Target, a fungal-type protein kinase domain-containing protein from Agaricales: MPWPAYVSETFEAIPGGVNGPTDESLFYGPYNTLLTYLFPPTDHYMISPQFKRPPEDWCIDFITVFIVQKTFHPVFFLEIKPPGDYTRRSTRAAADSQMRTQFFDLADVVDLPVIHGVSALGTRLCLYSYRSGNNALTLPASLRMPKEGMARMTEVADEVKAMVAQHQW

Starting binder, an 80-residue minibinder: SKEERQEGLAKLQEYYEENPEYYLDLAFLATTMEGRVSPDFAAQLKKGGEELDKALDAKDEAGQKKAVKKLFKVMERIFQ

Co-folded model of the target and the binder:
């Protein structure tokens, strides 16, 4: 296991297990821990949580977005939704729409050739990539934390870091 | 090509039909496709996803398999 066992343990400790709770805030700590490990401040990464109100449909829930920045430039993001949102078409559609909006908002400020983002509906990860030069958004790949999700998140983080290392700001 | 897309779709269908634990992942894929297809296909994907959700809630295994097959028939027409 190439990552600390504690990161996996924080996901396993969520009350009701990996498919259990409705409260998305119980997922903030595990995902913040994961992102801090993958994008540590010793490499000048900052994890910036943002709470966004969805536009104009009188949705009472805020969207929680963790934005990863390298030296104040956004390079990756993760949006958290409660696990129950995965089980209904309407909330899946909302999550997808929010991802699309976030990518288009970031496309104006990110210079990387590919922007990666994750929609985390509880422990179910939906991984997106967006080619900023062509405005092309891929269909997402779905994975589960901590199992294959840890390995895939590590791969995506390494891809982001490789692009960042070769990029001139 | 058309042949490559239909063969890929058939392999994807076999994967999901052999792995019912991932039916919600198929439902999510169908939902994300709604924004990338014509309104008529989007409505069919929406209906199929809702039928799959209902069958999963009811623990109706036959209904689940039927909804999965319907979703793949819609996808076949999308990728013609």
């Amino acid at each position: 296991m190439p990552w600390p066992a504690y990161v996996s343990e924080t996901f396993e400790a969520i009350p009701g297990g990996v498919n259990g709770p409705t409260d998305e805030s119980l997922f903030y700590g595990p995902y913040n821990t994961l992102l801090t490990y993958l994008f540590p401040p010793t490499d000048h990464y900052m994890i910036s949580p943002q709470f966004k109100r969805p536009p104009e449909d009188w949705c009472i829930d805020f969207i929680t977005v963790f934005i990863v920045q390298k030296t104040f430039h956004p390079v990756f993001f993760l949006e958290i939704k409660p696990p129950g949102d995965y089980t209904r078409r309407s909330t899946r559609a909302a999550a997808d729409s929010q991802m699309r909006t976030q990518f288009f908002d970031l496309a104006d400020v990110v210079d990387l050739p590919v922007i990666h983002g994750v929609s985390a509906l509880g422990t179910r990860l939906c991984l997106y990539s967006y080619r900023s030069g062509n405005n092309a958004l891929t269909l997402p790949a779905s994975l589960r934390m901590p199992k294959e999700g840890m390995a895939r998140m590590t791969e995506v983080a390494d891809e982001v870091k490789a692009m960042v290392a070769q990029h001139q700001w | 090509s058309k042949e490559e897309r239909q063969e890929g779709l058939a392999k994807l269908q076999e994967y999901y039909e052999e792995n019912p634990e991932y039916y919600l992942d198929l439902a999510f894929l169908a939902t994300t496709m709604e924004g990338r297809v014509s309104p008529d296909f989007a409505a069919q994907l929406k209906k199929g996803g809702e039928e799959l959700d209902k069958a999963l809630d009811a623990k109706d295994e036959a209904g689940q398999k039927k909804a999965v097959k319907k979703l793949f028939k819609v996808m076949e027409r999308i990728f013609q």

The target site combines a helical patch (Tyr86, Thr87, Arg89, Arg92, Ala93, Asp96, Arg100), strand residues (Arg124, Cys126, Tyr128, Leu137, Thr138, Ser142, Arg144) and loop residues (Arg88, Leu139, Pro140). The binder meets this arginine-rich surface mainly with helices 2 and 3. All structures and binding effects here are computational predictions, not measurements. Each trial is compared with the parent sequence, meaning the best design so far.

## Trial 1

With phenylalanine 28 to tyrosine, glutamate 34 to tryptophan, arginine 36 to threonine and lysine 46 to tyrosine, the predicted interaction is severely undermined. In the parent's helix 2, Phe28 rests against target Tyr86, Arg92, Cys126 and Pro140, Glu34 pairs with target Arg89, and Arg36 hydrogen-bonds to the target's Thr138 backbone. Lys46, on helix 3, lies against Arg89 despite their matching charges. The variant cannot be placed reliably, and no single mutation can be blamed.

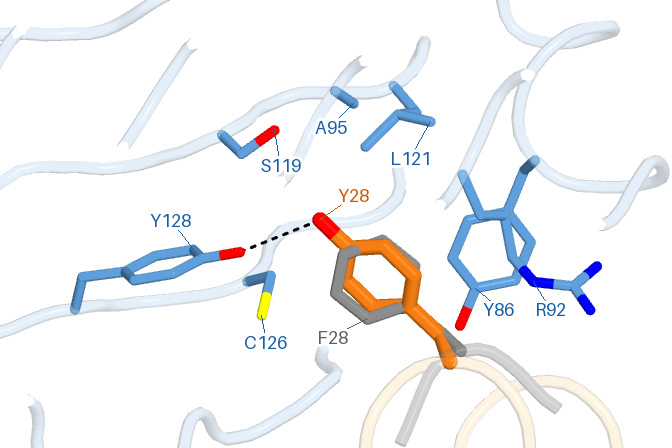
Phenylalanine 28 to tyrosine near target Tyr86, Arg92 and Cys126, with the old side chain gray, the new one orange and target residues blue. Dashes in these pictures mark polar contacts in a single prediction; the text counts only contacts that most of the models share.

## Trial 2

The binder bearing leucine 24 to methionine, aspartate 25 to glutamate, alanine 27 to valine and phenylalanine 28 to tyrosine is predicted to fall far below the parent sequence. Parent residues Leu24, Asp25 and Phe28 all touch target Tyr86, with Asp25 supplying a hydrogen bond, while Ala27 grazes target Arg92. Enlarging all four may crowd this part of helix 2, but the variant's placement is too uncertain to tell.

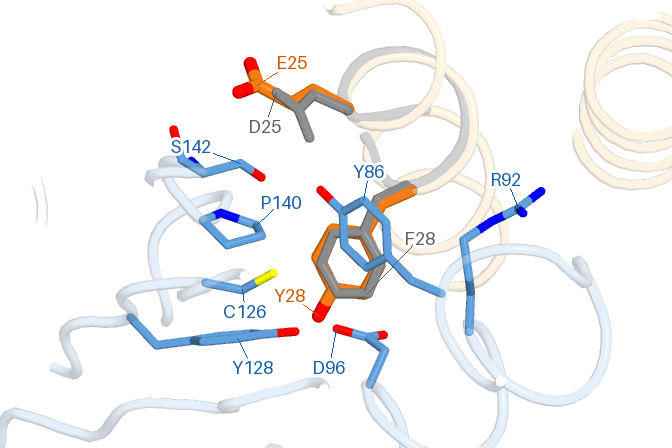
Phenylalanine 28 to tyrosine and aspartate 25 to glutamate, overlaid on the parent pose near target Tyr86, Arg92 and Ser142.

## Trial 3

Phenylalanine 28 to tryptophan on the binder: predicted binding is down against the parent sequence. The larger ring keeps target Tyr86, Arg92 and Cys126, leaves Pro140, and reaches Leu121, Arg124 and Leu125. Binder Thr32 meanwhile loses contact with target Asp96. Touching more residues need not mean fitting better, and the extra bulk may shift helix 2.

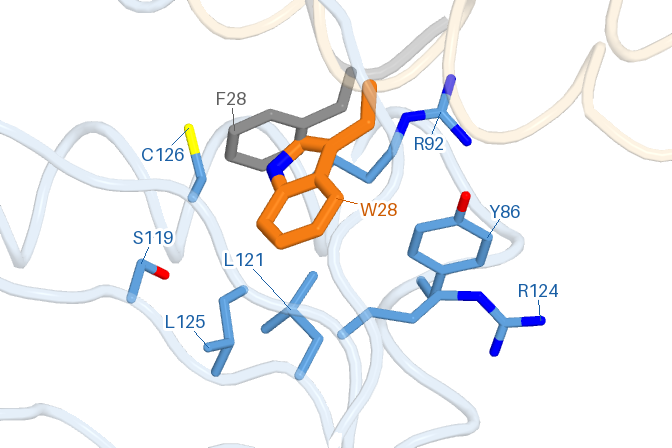
Phenylalanine 28 to tryptophan among target Tyr86, Arg92, Leu121, Arg124 and Cys126.

## Trial 4

Changing aspartate 53 to asparagine greatly weakens the modelled interaction. From helix 3, Asp53 forms a salt bridge with target Arg92 and a hydrogen bond to the target's Arg89 backbone. Asparagine is nearly the same shape but neutral, and the variant has no dependable docking position, which suggests that the charge matters.

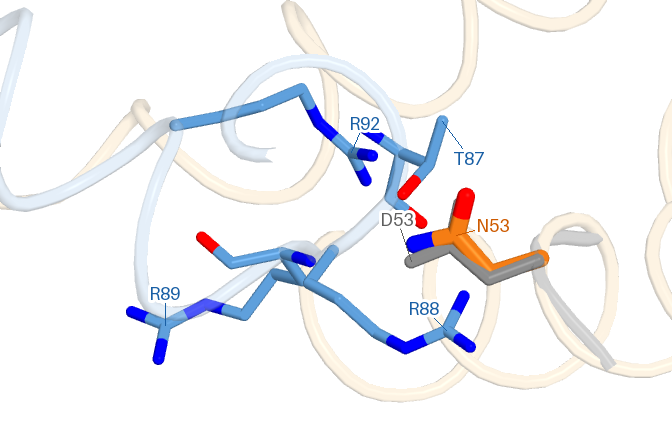
Aspartate 53 to asparagine, overlaid on the parent pose beside target Arg89 and Arg92.

## Trial 5

The binder bearing tyrosine 22 to leucine is predicted to outperform the parent sequence. Tyr22, in a binder loop, leans on target Arg144, whereas the smaller leucine only brushes it. Elsewhere, binder Arg36 gains a salt bridge with target Asp96. The binder may settle differently without the ring, though the local contacts do not explain the gain. Leu22 is carried forward.

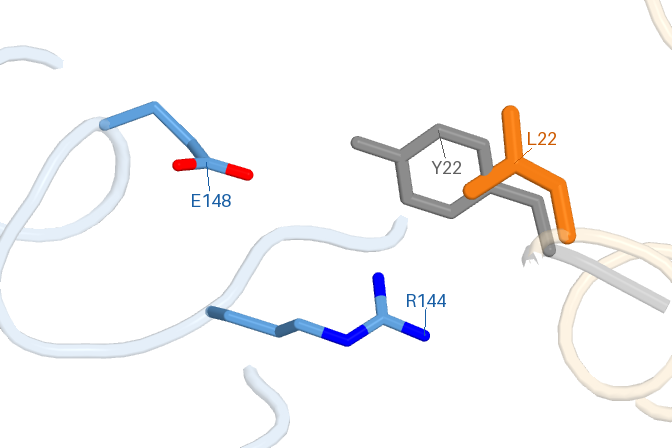
Tyrosine 22 to leucine near target Arg144 and Glu148.

## Trial 6

Arginine 36 to glutamine on the binder: predicted binding is about flat. Arg36 pairs with target Asp96 and touches Leu137 and Leu139, but also sits near the positive Arg100. Glutamine gives up those contacts and simply rests against Arg100. Losing an attraction and a repulsion together may roughly cancel out. The parent keeps Arg36.

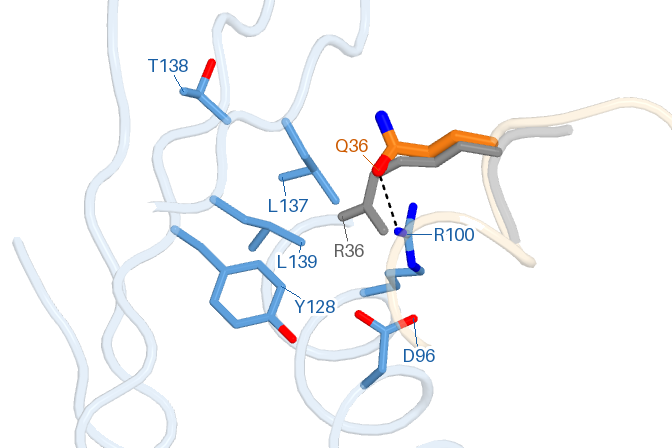
Arginine 36 to glutamine near target Asp96, Arg100, Leu137 and Leu139.

## Trial 7

With phenylalanine 28 to proline, glutamate 34 to arginine, glycine 35 to serine and glycine 49 to alanine, the computed interaction is badly undermined. No credible complex emerges. Proline removes the ring from target Tyr86 and its neighbors and tends to disrupt helices, while Arg34 puts a positive charge where Glu34 pairs with target Arg89. Either could be costly. The two glycines only skim target Arg100 and Arg92, respectively, and the effect of replacing them is not isolated.

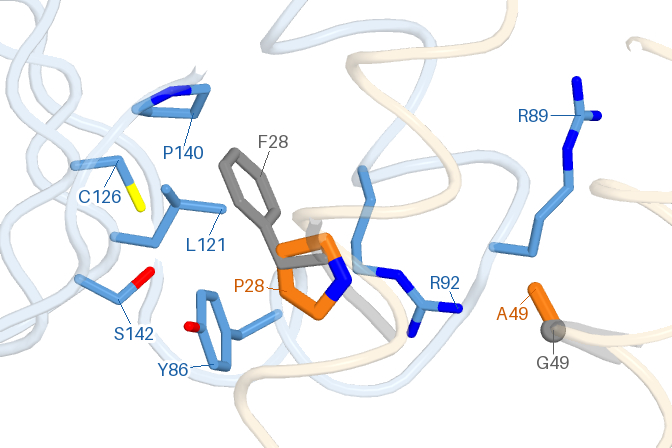
Phenylalanine 28 to proline and glycine 49 to alanine, overlaid on the parent pose near target Tyr86, Arg89 and Arg92.

## Trial 8

The binder bearing methionine 33 to lysine is expected to perform far worse than the parent sequence. Met33, on helix 2, makes a nonpolar contact with target Leu139. Lysine has similar reach but ends in a charge, which probably suits a leucine neighbor poorly. The variant's own contacts cannot be read with confidence.

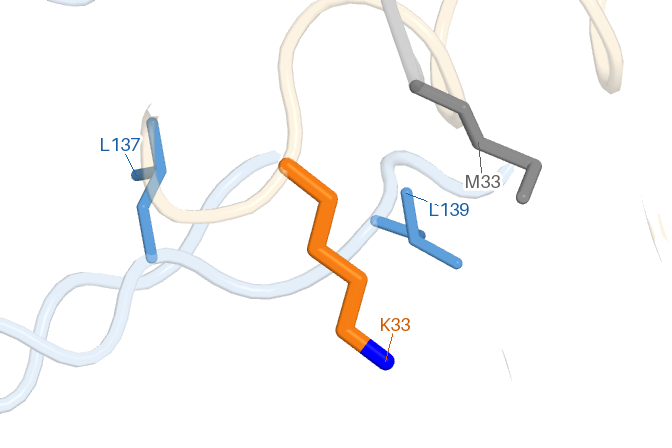
Methionine 33 to lysine, overlaid on the parent pose beside target Leu137 and Leu139.

## Trial 9

Phenylalanine 28 to valine on the binder: predicted binding is sharply down. In the current parent, Phe28 spans target Tyr86, Arg92, Leu121, Cys126 and Pro140, while the valine variant finds no reliable position. Valine is nonpolar too, but it is short and branched near the backbone, so it probably cannot reach far enough into this pocket.

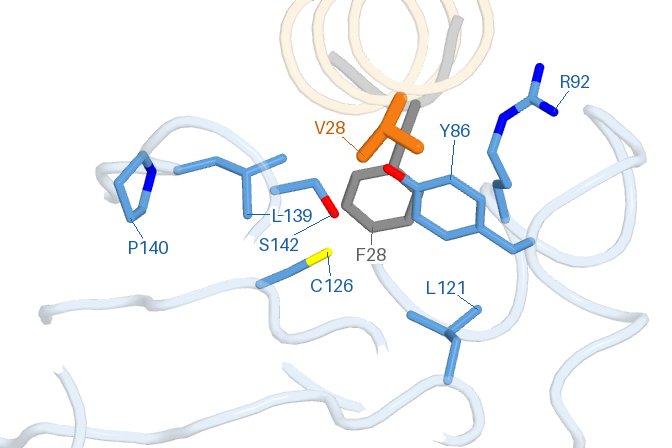
Phenylalanine 28 to valine near target Tyr86, Arg92, Leu121, Cys126 and Pro140.

## Trial 10

Changing glutamate 34 to aspartate severely weakens the predicted interaction. The charge is unchanged, yet the binder no longer docks convincingly. Aspartate is one carbon shorter and may not reach target Arg89 for the salt bridge that Glu34 makes. It is also less favorable in a helix, which could add to the cost.

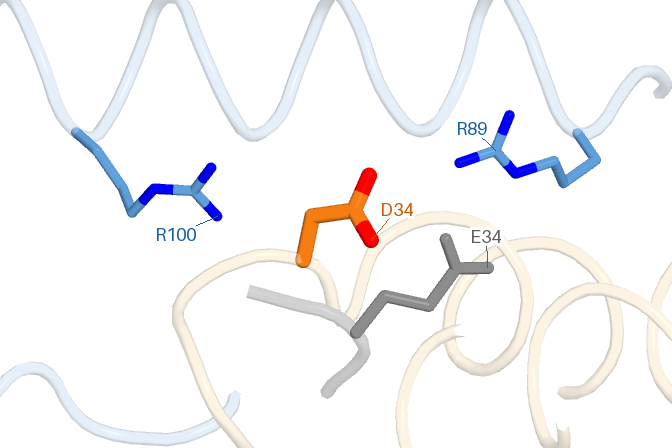
Glutamate 34 to aspartate, overlaid on the parent pose with target Arg89 and Arg100.

## Trial 11

The binder bearing leucine 24 to tyrosine, phenylalanine 28 to glutamine, glutamate 34 to asparagine and glutamate 50 to isoleucine is predicted to trail the parent sequence by a wide margin. These mutations add bulk beside target Tyr86 and Thr87, make the pocket residue polar, and remove two acids that contact target Arg89. Each is a plausible liability, but without a trustworthy complex their effects cannot be separated.

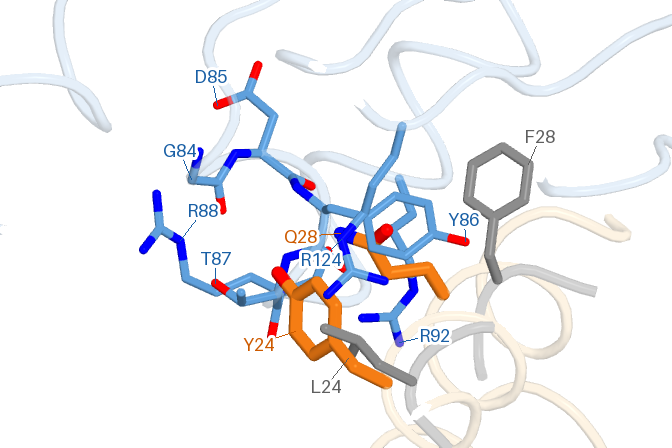
Phenylalanine 28 to glutamine and leucine 24 to tyrosine, overlaid on the parent pose near target Tyr86, Thr87 and Arg92.

## Trial 12

Alanine 27 to tryptophan, threonine 31 to isoleucine, glutamate 34 to aspartate and glycine 49 to valine on the binder: modelled binding is far down. The variant's placement is unresolved. Isoleucine cannot reproduce the hydrogen bond from Thr31 to target Arg92, and positions 27 and 49 gain bulk beside that same arginine. However, Asp34 alone is very costly in trial 10, so this says little about the other three.

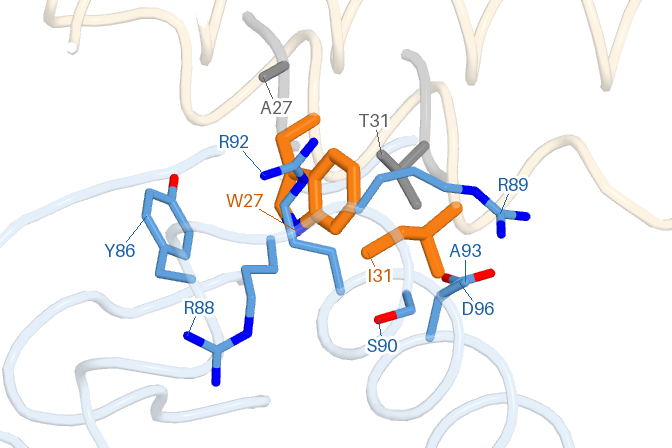
Threonine 31 to isoleucine and alanine 27 to tryptophan, overlaid on the parent pose near target Arg89, Arg92 and Ala93.

## Trial 13

With aspartate 53 to serine, the predicted interaction is heavily undermined. Serine can hydrogen-bond, but it is shorter than Asp53 and cannot form a salt bridge with target Arg92. As with asparagine, no stable placement is found. Both neutral replacements point to a need for negative charge here.

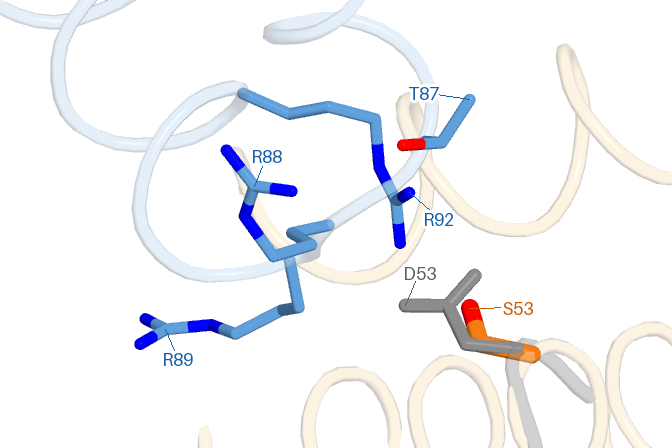
Aspartate 53 to serine, overlaid on the parent pose beside target Arg89 and Arg92.

## Trial 14

The binder bearing alanine 27 to serine is computed to underperform the parent sequence. Both residues make only glancing contact with target Arg92. The differences appear elsewhere: binder Asp53 loses its hydrogen bond to the target's Arg89 backbone, and binder Arg36 leaves target Leu137. The added hydroxyl may unsettle helix 2 or its packing against helix 3.

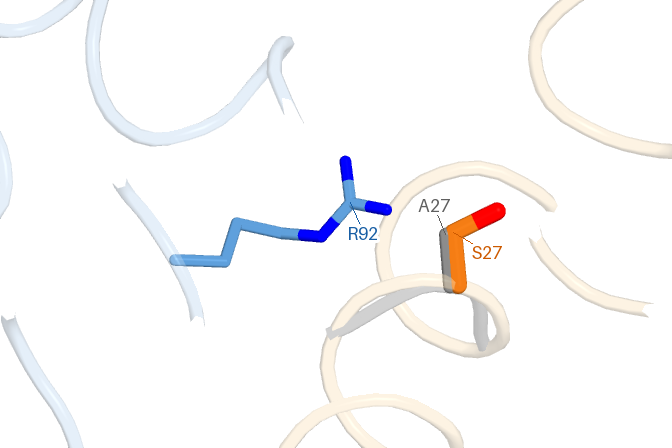
Alanine 27 to serine next to target Arg92.

## Trial 15

Alanine 27 to glutamine on the binder: predicted binding is steeply down. This variant cannot be positioned with any certainty. Ala27 hardly touches target Arg92, yet serine is costly and the longer glutamine much more so. The position seems to call for a small, nonpolar side chain, perhaps because space is tight.

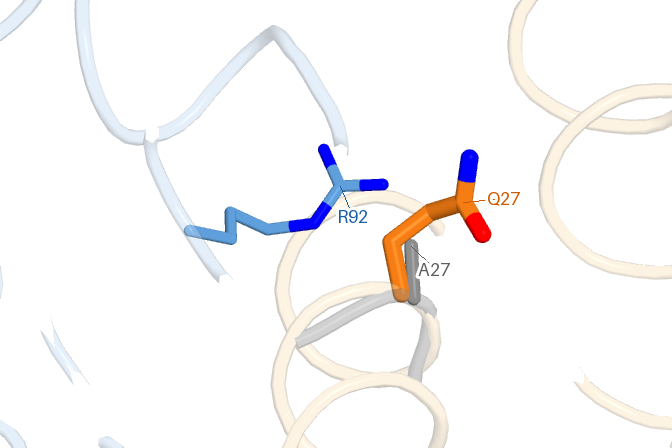
Alanine 27 to glutamine next to target Arg92.

## Trial 16

With glutamate 21 to leucine, phenylalanine 28 to tyrosine, glutamate 50 to aspartate and aspartate 53 to tyrosine, the modelled interaction is greatly weakened. No reliable complex results. In the parent, loop residue Glu21 just skims target Arg144, Phe28 occupies the pocket and Glu50 lies along target Arg89. Losing the Asp53 salt bridge to target Arg92 could be enough, given trials 4 and 13. Tyr28 again appears only alongside other mutations, so its own effect is unknown.

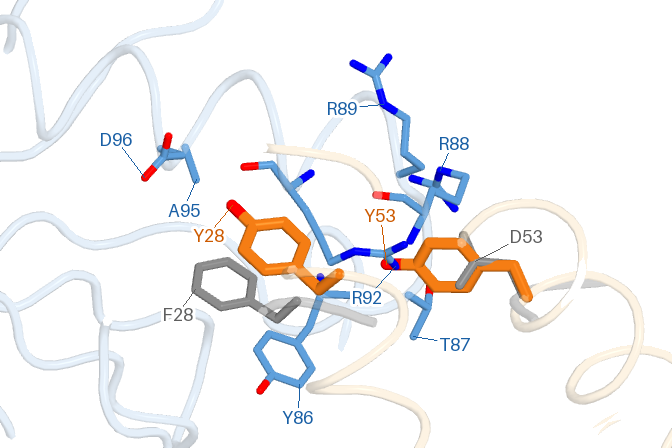
Phenylalanine 28 to tyrosine and aspartate 53 to tyrosine, overlaid on the parent pose near target Tyr86, Arg89 and Arg92.

## Trial 17

The binder bearing glycine 35 to phenylalanine is predicted to beat the parent sequence. Gly35, on helix 2, scarcely reaches target Arg100, whereas the ring lies against both Ala93 and Arg100. Aromatic faces pair well with arginine, and replacing glycine may also steady the helix. Binder Arg36 no longer sits near Arg100. These changes apparently outweigh the lost contacts of Arg36 with target Leu137 and Phe28 with target Leu121. Phe35 joins Leu22 in the parent.

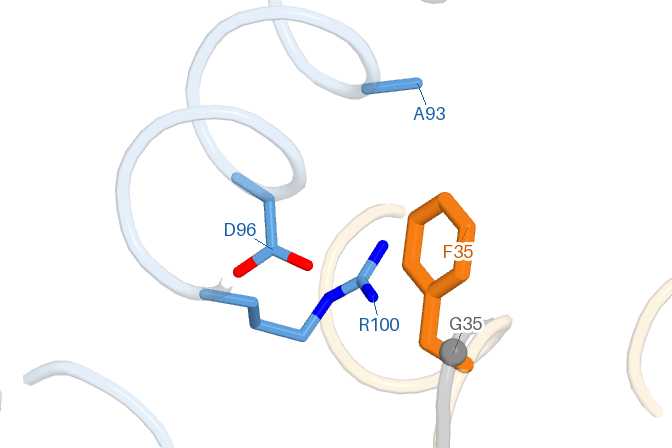
Glycine 35 to phenylalanine near target Ala93, Asp96 and Arg100.

## Trial 18

Glutamate 4 to arginine, leucine 24 to glutamate, phenylalanine 28 to methionine and threonine 32 to valine on the binder: predicted binding is up. Glu24 keeps target Tyr86, leaves Thr87 and forms a salt bridge with Arg124, which binder Asp25 gives up. Met28, long and flexible, retains target Tyr86, Arg92 and Cys126 but not Pro140. Val32 touches target Asp96 and Pro140 just as threonine does. Position 4, on helix 1, has no lasting target contact either way.

Binder Arg36 loses its hydrogen bond to the target's Thr138 backbone and is again near Arg100. All four mutations are kept, though none can be credited individually.

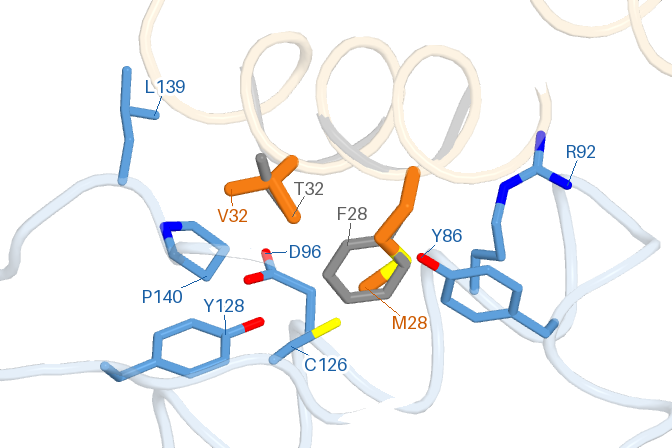
Phenylalanine 28 to methionine and threonine 32 to valine near target Tyr86, Arg92, Asp96, Cys126 and Pro140.

## What the target wants

The best design overall carries Arg4, Leu22, Glu24, Met28, Val32 and Phe35. It is predicted to bind far better than the starting binder, with a confidently modelled interface.

Final sequence: SKERRQEGLAKLQEYYEENPELYEDLAMLATVMEFRVSPDFAAQLKKGGEELDKALDAKDEAGQKKAVKKLFKVMERIFQ

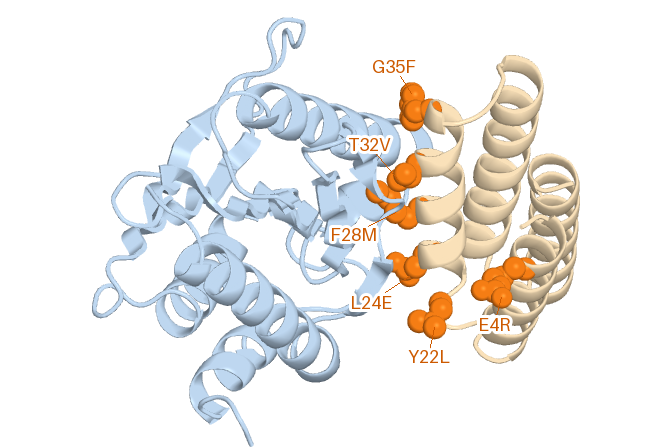
The final complex, with the target pale blue, the binder pale orange and side chains that differ from the start as orange spheres.

The predictions favor precisely placed acids against the target's arginines. The clearest cases are binder Asp53 at Arg92 and Glu34 at Arg89. In the final model, binder Glu24 also pairs with Arg124 and Asp25 with Arg144, while Asp25 and Thr31 hydrogen-bond to target Tyr86 and Arg92, respectively.

For packing, they favor phenylalanine or methionine at binder position 28 against target Tyr86, Arg92 and Cys126, methionine at 33 against Leu139, and phenylalanine at 35 against Ala93 and Arg100. Leucine is preferred to tyrosine at 22, and position 36 accepts arginine or glutamine.

The predictions argue against neutralizing Asp53, shortening Glu34, putting lysine at 33, using valine or tryptophan at 28, or replacing Ala27 with something larger and polar.